The target is an RNA-binding protein from Pseudomonadota.

Its sequence is: MKPFALDPSMTTATGTFYPTGHVFALFANEEAARSAGQALQAQGRDDVAHATPPMILEHVVRTLGNADAPLPSVGAEGVIVRRIAQLASDGAHGLLLRATDSDAPETLRDLLQPLGPLAAFYYRRLVIEELVSAPAGPAR

Our starting minibinder is: RRNIYISGAAIYDYLLEQGFSLNIVEVELETYVEPDRIIFRFRITFIDADDDDGVEDYVILTITVYNSGDIDIDLEYYPN

Modelled complex:
Amino acid sequence: MKPFALDPSMTTATGTFYPTGHVFALFANEEAARSAGQALQAQGRDDVAHATPPMILEHVVRTLGNADAPLPSVGAEGVIVRRIAQLASDGAHGLLLRATDSDAPETLRDLLQPLGPLAAFYYRRLVIEELVSAPAGPAR
Amino acid sequence: RRNIYISGAAIYDYLLEQGFSLNIVEVELETYVEPDRIIFRFRITFIDADDDDGVEDYVILTITVYNSGDIDIDLEYYPN
């Protein structure tokens, strides 16, 4: 599993995090993320990147403050950002994995759900699909 | 079962890739629910940033999300 690094193909022209063709999944802690990454690699998913909470906050969450999109989003794109920011602030780790042309959203959900992600977002051309959703707990 | 979000930032980036340099004037969204798909139809009215005459043009961007997971994207340009 490699460390997460943001490259230009993962952002829009206005600087928003948008890794088209990838799934970004959030896990409760480093152990959960590392265990999930090993399971994904064992299933032939070789291009898995690991993002720590600071990396998520700096490179995923902050890119949404760089420029306003002049167009409205449907499904409240800001809800996704706030969800990711909340999870990372609570110590969540991220995995970024590539989807292939043969991957249907249902296949990706079935792959990820048993691994216990708190949330998983599939970034497609113009469309983001939430594959896995779990409520944020108030636990302290 | 799944939540779907249409990203305004990604749409803007897509329009730039299609060669549109846009000063957005108005955006209208209509959503149509069919038995096998959801259709998001954007009417985007703009002034070409390279055009001094202030003439408003528009595009129709249609995003169709099928229950199968397939996505279709159609863009039609209507100059004045």

No experiment stands behind what follows; the structures and binding outcomes are all computed predictions.

In round one, the binder's Arg1→Gln/Ile4→Leu variant, set against the starting design, is predicted to bind about equally well. Position 1 has no lasting contact either way. On the binder's first strand, Leu4 settles against target Val127 and Glu129, which isoleucine only grazes, but binder Asn3 loses a hydrogen bond to target Glu130. Gain and loss may cancel. The starting design remains our best so far, the incumbent.

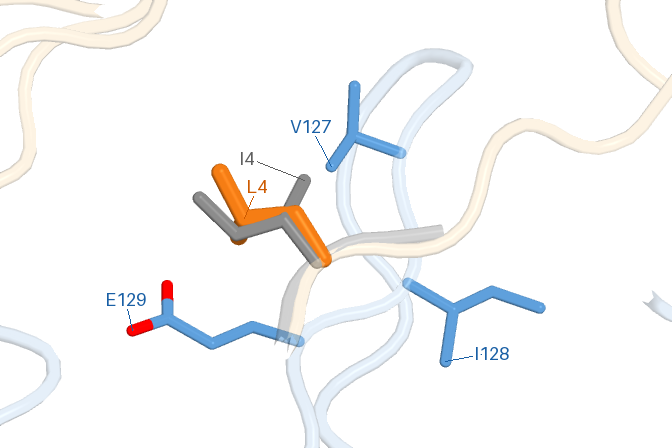
Ile4→Leu beside target Val127, Ile128 and Glu129, with the old side chain gray, the new one orange and target residues blue. Only one of the repeated predictions is pictured each time, with dashes for its possible hydrogen bonds; some don't hold up in repeat predictions, and the text doesn't count them.

In round two, Ala10→Leu/Tyr12→Met lowers predicted binding. Both positions lie in the binder's first helix. Leu10 keeps alanine's contacts with target Tyr18 and Leu126 and also reaches Thr12. Met12 holds on to target Pro70 and Leu71 but lets go of Thr14. Leucine may be too bulky here, though we cannot separate the two mutations, and we keep neither.

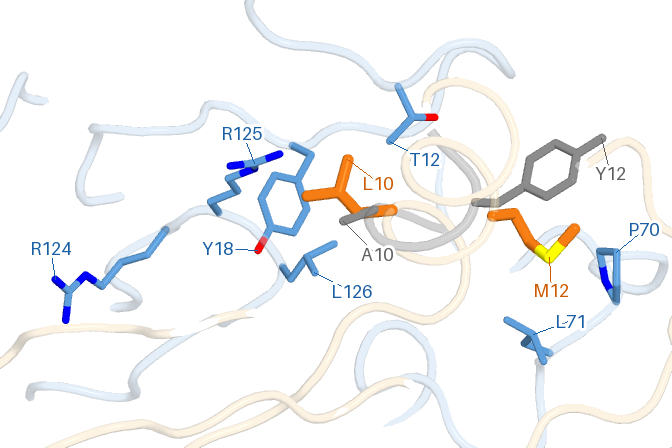
Ala10→Leu/Tyr12→Met among target residues including Thr12, Tyr18, Pro70, Leu71 and Leu126.

Should the binder carry Tyr12→Gln/Phe42→Val, as in round three, its affinity is expected to rise. Gln12 only brushes target Ala69 and Leu71, where tyrosine rests on Thr14, Pro70 and Leu71. Val42, on the third strand, gives up phenylalanine's contact with target Val74. Those losses hardly explain a gain. Elsewhere, binder Ile4 meets target Glu129, and binder Val65 replaces Ile71 against target Val127, so perhaps the sheet seats itself differently. This design becomes the incumbent.

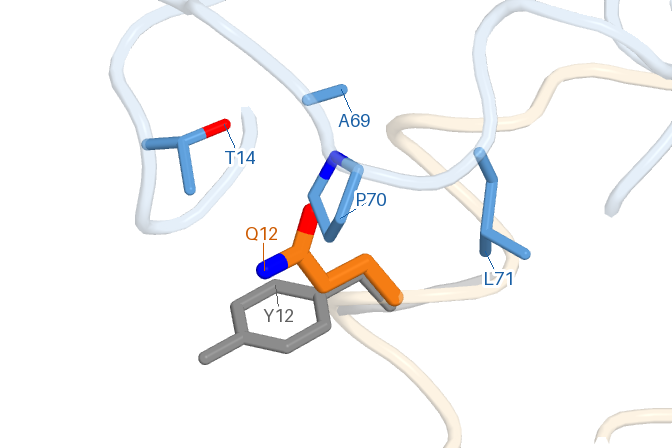
Tyr12→Gln with target Thr14, Ala69, Pro70 and Leu71.

Round four's Leu29→Val/Ile63→Phe variant, set against the new incumbent, is a weaker binder in the prediction. Val29, on the second strand, still touches target Val74. Phe63, on the fourth, keeps target Leu126 and adds Val127, while binder Asp13 slips off target Ala13. The ring may need more room than this site offers, despite its suitably oily chemistry. The incumbent stays.

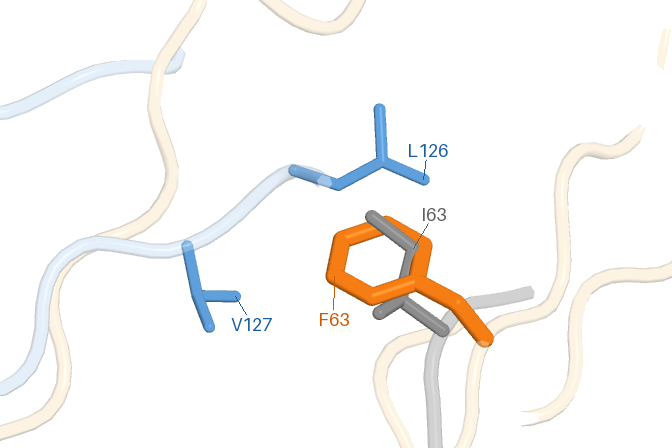
Ile63→Phe next to target Leu126 and Val127.

In round five, Ala10→Phe/Ser68→Met reduces computed binding. Loop position 68 skims target Ala104 with either side chain. Phe10 adds target Arg125 to alanine's partners, Tyr18 and Leu126, but binder Ile6 loses its packing against target Val74. Again a larger residue at 10 accompanies a setback, possibly because it wedges the helix outward. We discard the pair.

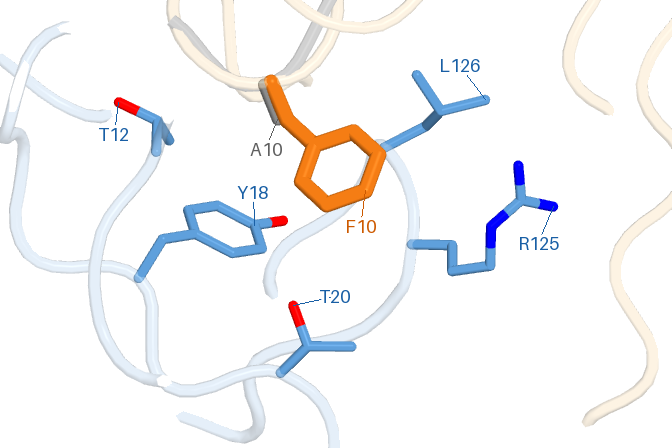
Ala10→Phe surrounded by target Thr12, Tyr18, Thr20, Arg125 and Leu126.

Should the binder carry round six's Gln12→Thr/Val27→Asn, its predicted affinity holds about steady. Thr12 picks up target Pro70. Asn27, on the second strand, preserves valine's contacts with target Leu71 and Val74, and its amide hydrogen-bonds to the backbone of target Ser73. Binder Val42 also reaches target Val74. The new bond may only repay the cost of stripping water from a polar group. The incumbent is unchanged.

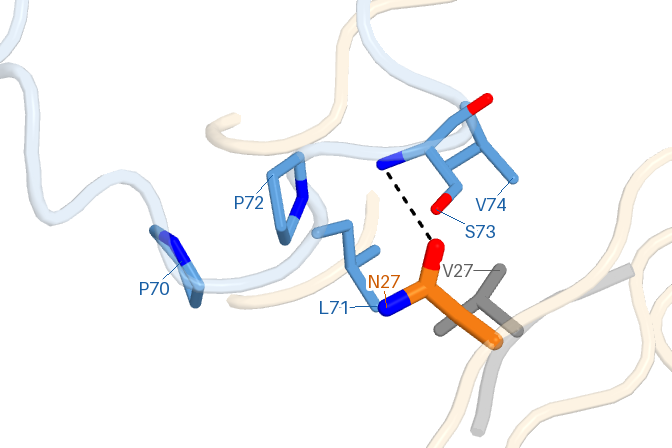
Val27→Asn along the target loop from Pro70 to Val74.

In round seven, the Ile11→Asp/Val65→Asp variant is modelled as a far weaker binder than the incumbent. In the helix, Asp11 largely loses isoleucine's contact with target Leu71. On the fourth strand, Asp65 trades packing against target Val127 for a salt bridge to Arg124, but also sits near the target's negative Glu129. Binder Ser7 loses its backbone pairing with target Leu126, and binder Asn3 a hydrogen bond to target Glu130. Putting charges into hydrophobic contacts probably costs much more than the bridge returns. Neither mutation goes forward.

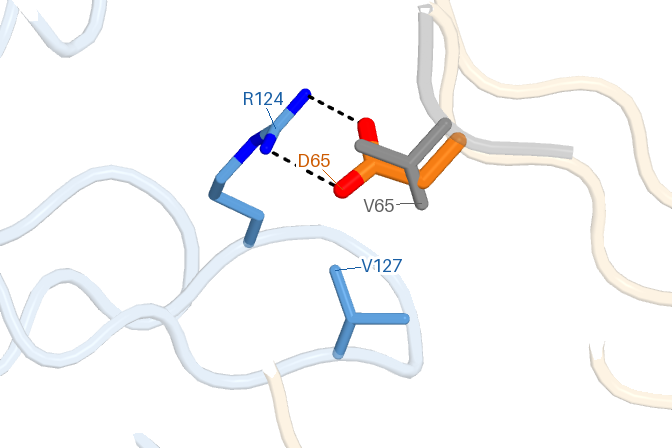
Val65→Asp facing target Arg124 and Val127.

In round eight, Ile24→Met/Leu29→Met keeps predicted binding roughly steady. Both second-strand positions loosen their hold: Met24 leaves target Leu71, and Met29 only grazes target Val74. Binder Ile6 and Asp13 lose packing against target Val74 and Ala13, respectively, while binder Leu22 finds target Pro70. The contacts do not readily explain why this costs so little. We stay with the incumbent.

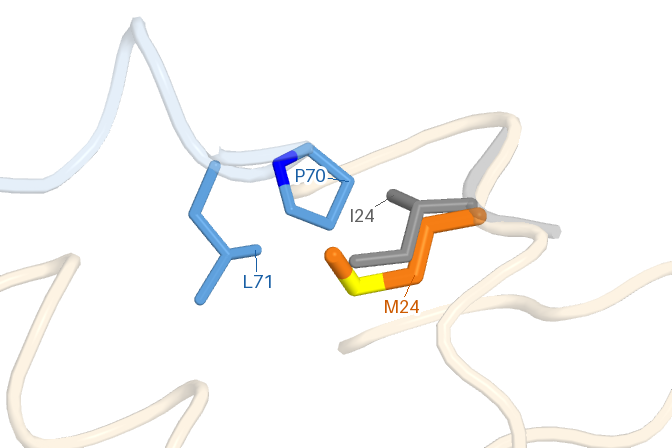
Ile24→Met near target Pro70 and Leu71.

Give the binder Arg2→Lys/Gln12→Leu, in round nine, and its affinity is expected to stay about the same. In the opening loop, Arg2 forms a salt bridge with target Glu129 but lies near the target's positive Arg124. Lysine sheds both the attraction and the repulsion, which may be an even trade. Leu12 gains target Pro70, while binder Asp13 loses packing against target Ala13. The incumbent stands.

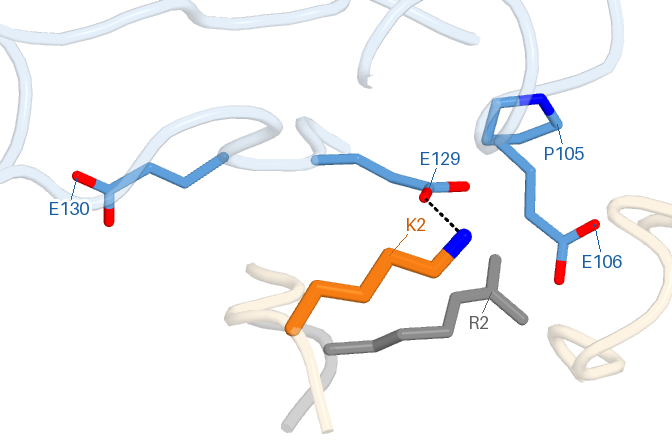
Arg2→Lys with target Pro105, Glu106, Glu129 and Glu130.

Round ten's Val27→Met/Leu29→Gln variant is computed to be roughly the incumbent's equal. Met27 covers target Leu71 and Val74, as valine does, whereas Gln29 retains only a glancing touch of Val74 and neighbouring Gly75. Binder Ile11 and Ile44 part from target Leu71, and binder Asp13 from target Ala13. This side of the interface seems fairly forgiving, but the pair is not adopted.

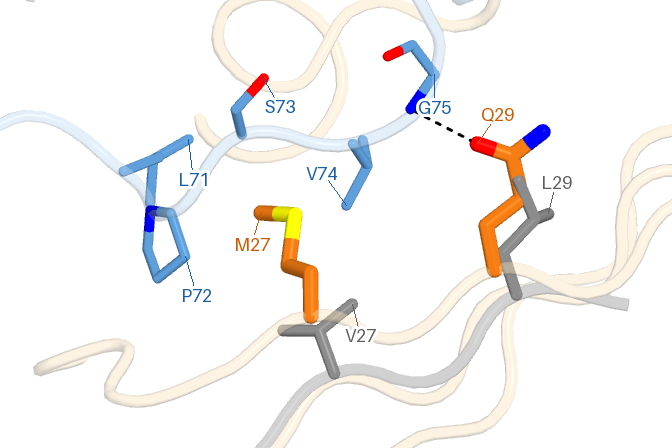
Val27→Met/Leu29→Gln beside the target loop from Leu71 to Gly75.

In round eleven, Phe40→Met/Ile63→Met lowers modelled binding. Position 40, on the third strand, scarcely reaches target Val127 before or after, and position 63 stays against target Leu126, which binder Ile11 now joins. The contacts leave the decline unexplained. Flexible methionines might support the binder's sheet less well than the residues they replace. We keep Phe40 and Ile63.

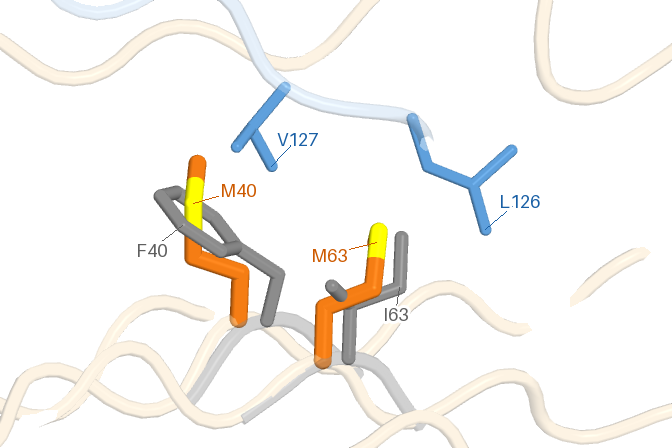
Phe40→Met/Ile63→Met with target Leu126 and Val127.

Should the binder carry Ile6→Lys/Ala10→Asp, in round twelve, its predicted affinity falls sharply. On the first strand, Lys6 retains the contact with target Val74 and the backbone pairing with Ala76, adding a hydrogen bond to Val74's backbone. Asp10 stays against target Tyr18 and Leu126, bonds to the latter's backbone and forms a salt bridge with Arg125. That target arginine also pairs with binder Glu17 but loses binder Ile73. The likely lesson is that new polar bonds need not pay for burying charges among nonpolar neighbours. Both mutations are dropped.

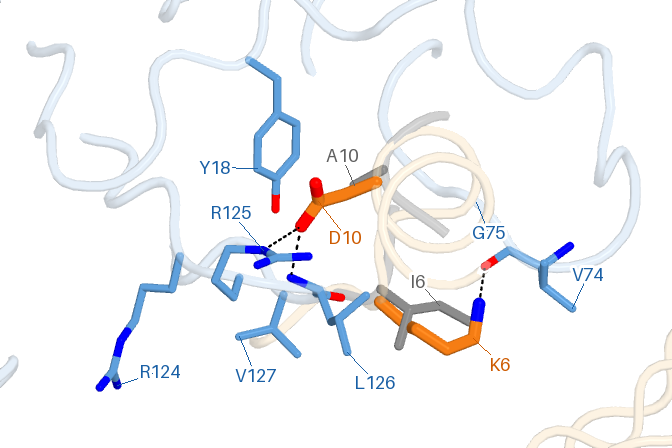
Ile6→Lys/Ala10→Asp among target residues including Tyr18, Val74, Arg125 and Leu126.

In round thirteen, the Tyr5→Arg/Gln12→Tyr variant, set against the incumbent, is predicted to be a stronger binder. On the first strand, Arg5 keeps the contact with target Ala76 and the backbone pairing with Ile128. It gives up target Ile80, but replaces tyrosine's hydrogen bond to Glu130 with a salt bridge. The restored Tyr12 lies against target Thr14 and Pro70, and binder Ile11 gains target Leu126. Charge pairing and aromatic packing could both contribute. This is our new incumbent.

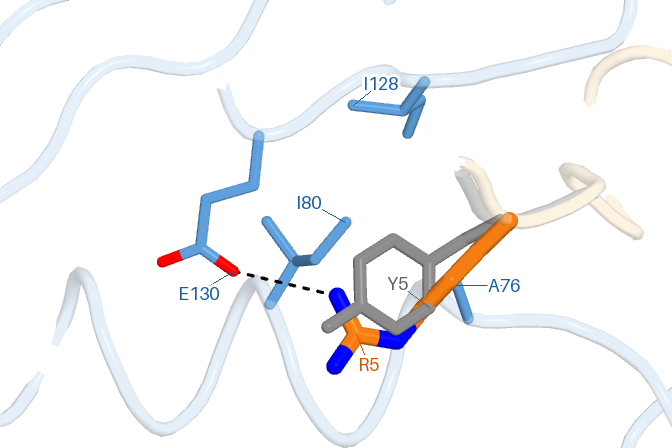
Tyr5→Arg with target Ala76, Ile80, Ile128 and Glu130.

In round fourteen, Ala9→Leu/Ala10→Gly weakens computed binding. Leu9 keeps target Thr16 and the backbone hydrogen bond to Glu77, and now leans on that glutamate too. Gly10, lacking alanine's methyl group, hardly reaches target Tyr18 and Leu126. The binder also loses Arg5's salt bridge, Ile11's contact with target Leu126 and Tyr12's with target Thr14. Glycine may both leave a gap and loosen the helix. Both alanines stay.

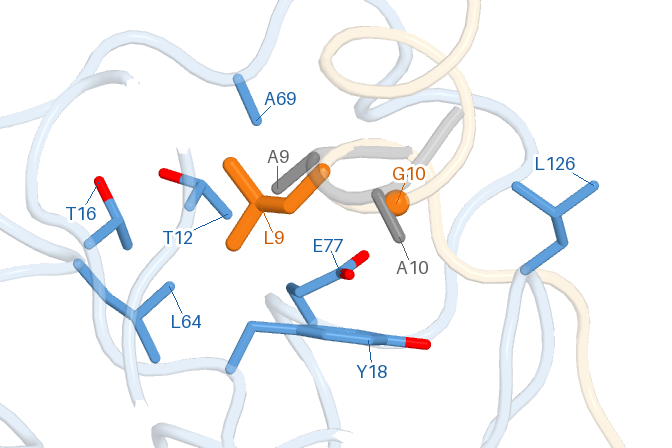
Ala9→Leu/Ala10→Gly near target residues including Thr16, Tyr18, Glu77 and Leu126.

If the binder takes on round fifteen's Tyr14→Gln/Val27→Phe, its affinity is expected to fall. The direct partners persist: target Leu126 for helix position 14, and target Leu71 and Val74 for position 27. Binder Ile6, however, comes away from Val74. The new ring may crowd that loop, or glutamine may cover a leucine less well than tyrosine does. We retain the incumbent.

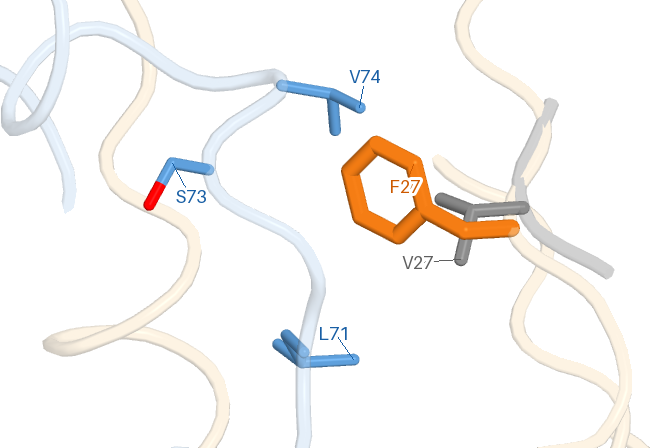
Val27→Phe beside target Leu71, Ser73 and Val74.

Round sixteen's Arg5→Glu/Phe40→Ile variant is a weaker predicted binder than the incumbent. Glu5 preserves the contact with target Ala76 and the backbone pairing with Ile128, but its negative charge cannot bridge to Glu130. Phe40 rests on target Val127 in this incumbent; isoleucine falls nearly out of reach, although binder Ile63 picks up that contact. Either loss could matter, and we set the pair aside.

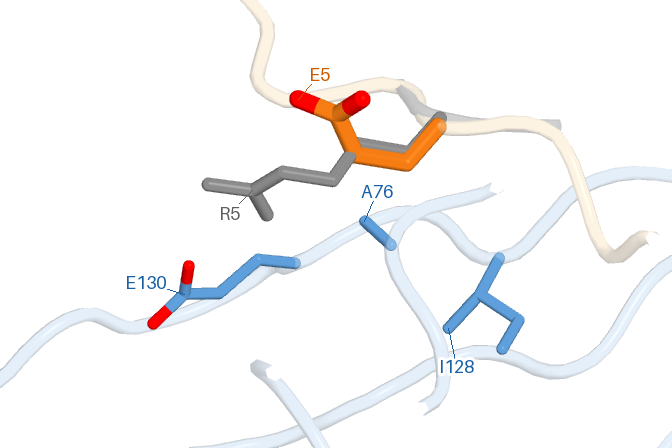
Arg5→Glu with target Ala76, Ile128 and Glu130.

In round seventeen, Asn3→Thr/Phe40→Leu lowers binding in the prediction. On the first strand, Thr3 keeps the backbone pairing with target Glu130 but loses asparagine's additional hydrogen bond and packing there. Leu40 only skims target Val127, where binder Ile63 takes over from Val65. Both replacements may simply have too little reach. The incumbent holds.

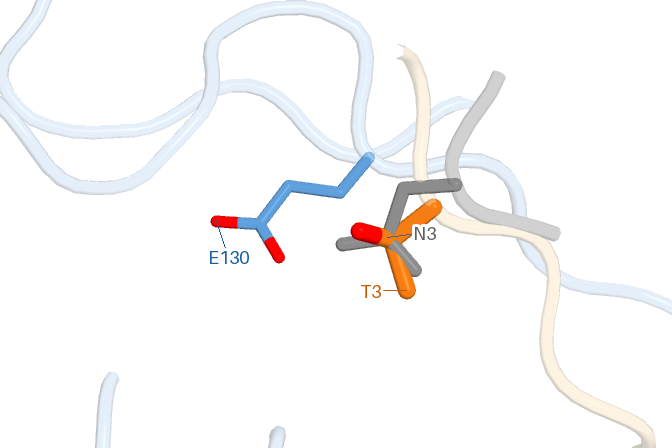
Asn3→Thr next to target Glu130.

Should the binder carry Asp13→Ile/Phe40→Trp, in round eighteen, its modelled affinity falls. In the helix, Ile13 still meets target Thr12 and Ala13, but a hydrocarbon side chain cannot reproduce aspartate's hydrogen bond to the Ala13 backbone. Trp40, despite its size, makes little contact with target Val127, suggesting that shape counts for more than bulk there. Neither is kept.

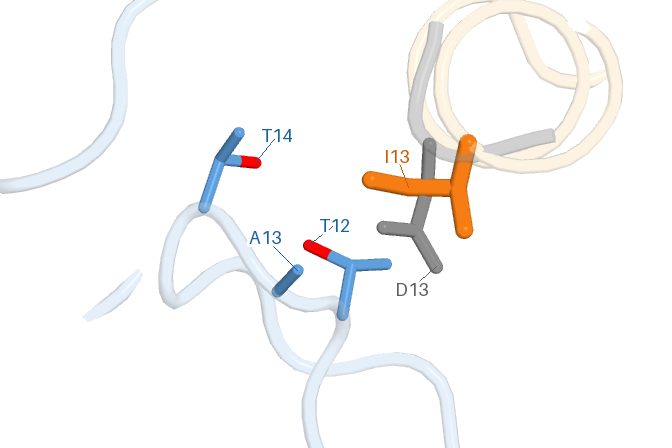
Asp13→Ile alongside target Thr12, Ala13 and Thr14.

The best design overall is therefore the one from round thirteen, predicted to bind far better than the start, with a confidently modelled interface. Because position 12 returns to tyrosine, its net change is just Tyr5→Arg/Phe42→Val.

Its sequence is: RRNIRISGAAIYDYLLEQGFSLNIVEVELETYVEPDRIIFRVRITFIDADDDDGVEDYVILTITVYNSGDIDIDLEYYPN

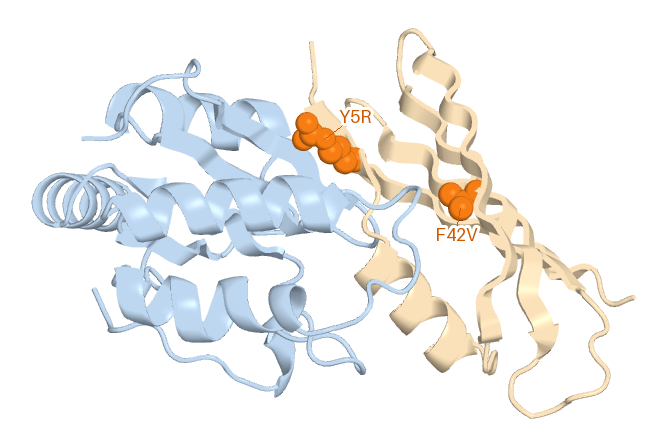
The whole final complex, with the target pale blue, the binder pale orange and the side chains from Tyr5→Arg/Phe42→Val as orange spheres.

So what does this target want? The predictions favor a binder that pairs backbone to backbone with its strand edge, through binder Asn3, Arg5 and Ser7 opposite target Glu130, Ile128 and Leu126. Target Glu130 appears well served by an amide at binder position 3 and a positive charge at 5.

Beside that pairing, they favor well-fitted nonpolar side chains: binder Ile6 on target Val74, Ile11 on target Leu71 and Leu126, Ile63 on target Leu126, and Phe40 and Val65 on target Val127. In the helix, they favor a small Ala10 against target Tyr18 and Leu126, with binder Asp13 bonding to the target's backbone. The smaller valine at binder position 42 accompanies an improvement without lasting target contact, while positions 12, 27 and 29 accept some variety.

The predictions argue most strongly against charges at binder positions 6, 10, 11 and 65, even when salt bridges form, and every replacement tried for Ala10, Phe40 or Ile63 comes with weaker computed binding. Since the mutations all come in pairs, each single-position preference remains an inference, but together they suggest that fit matters more to this target than added contact.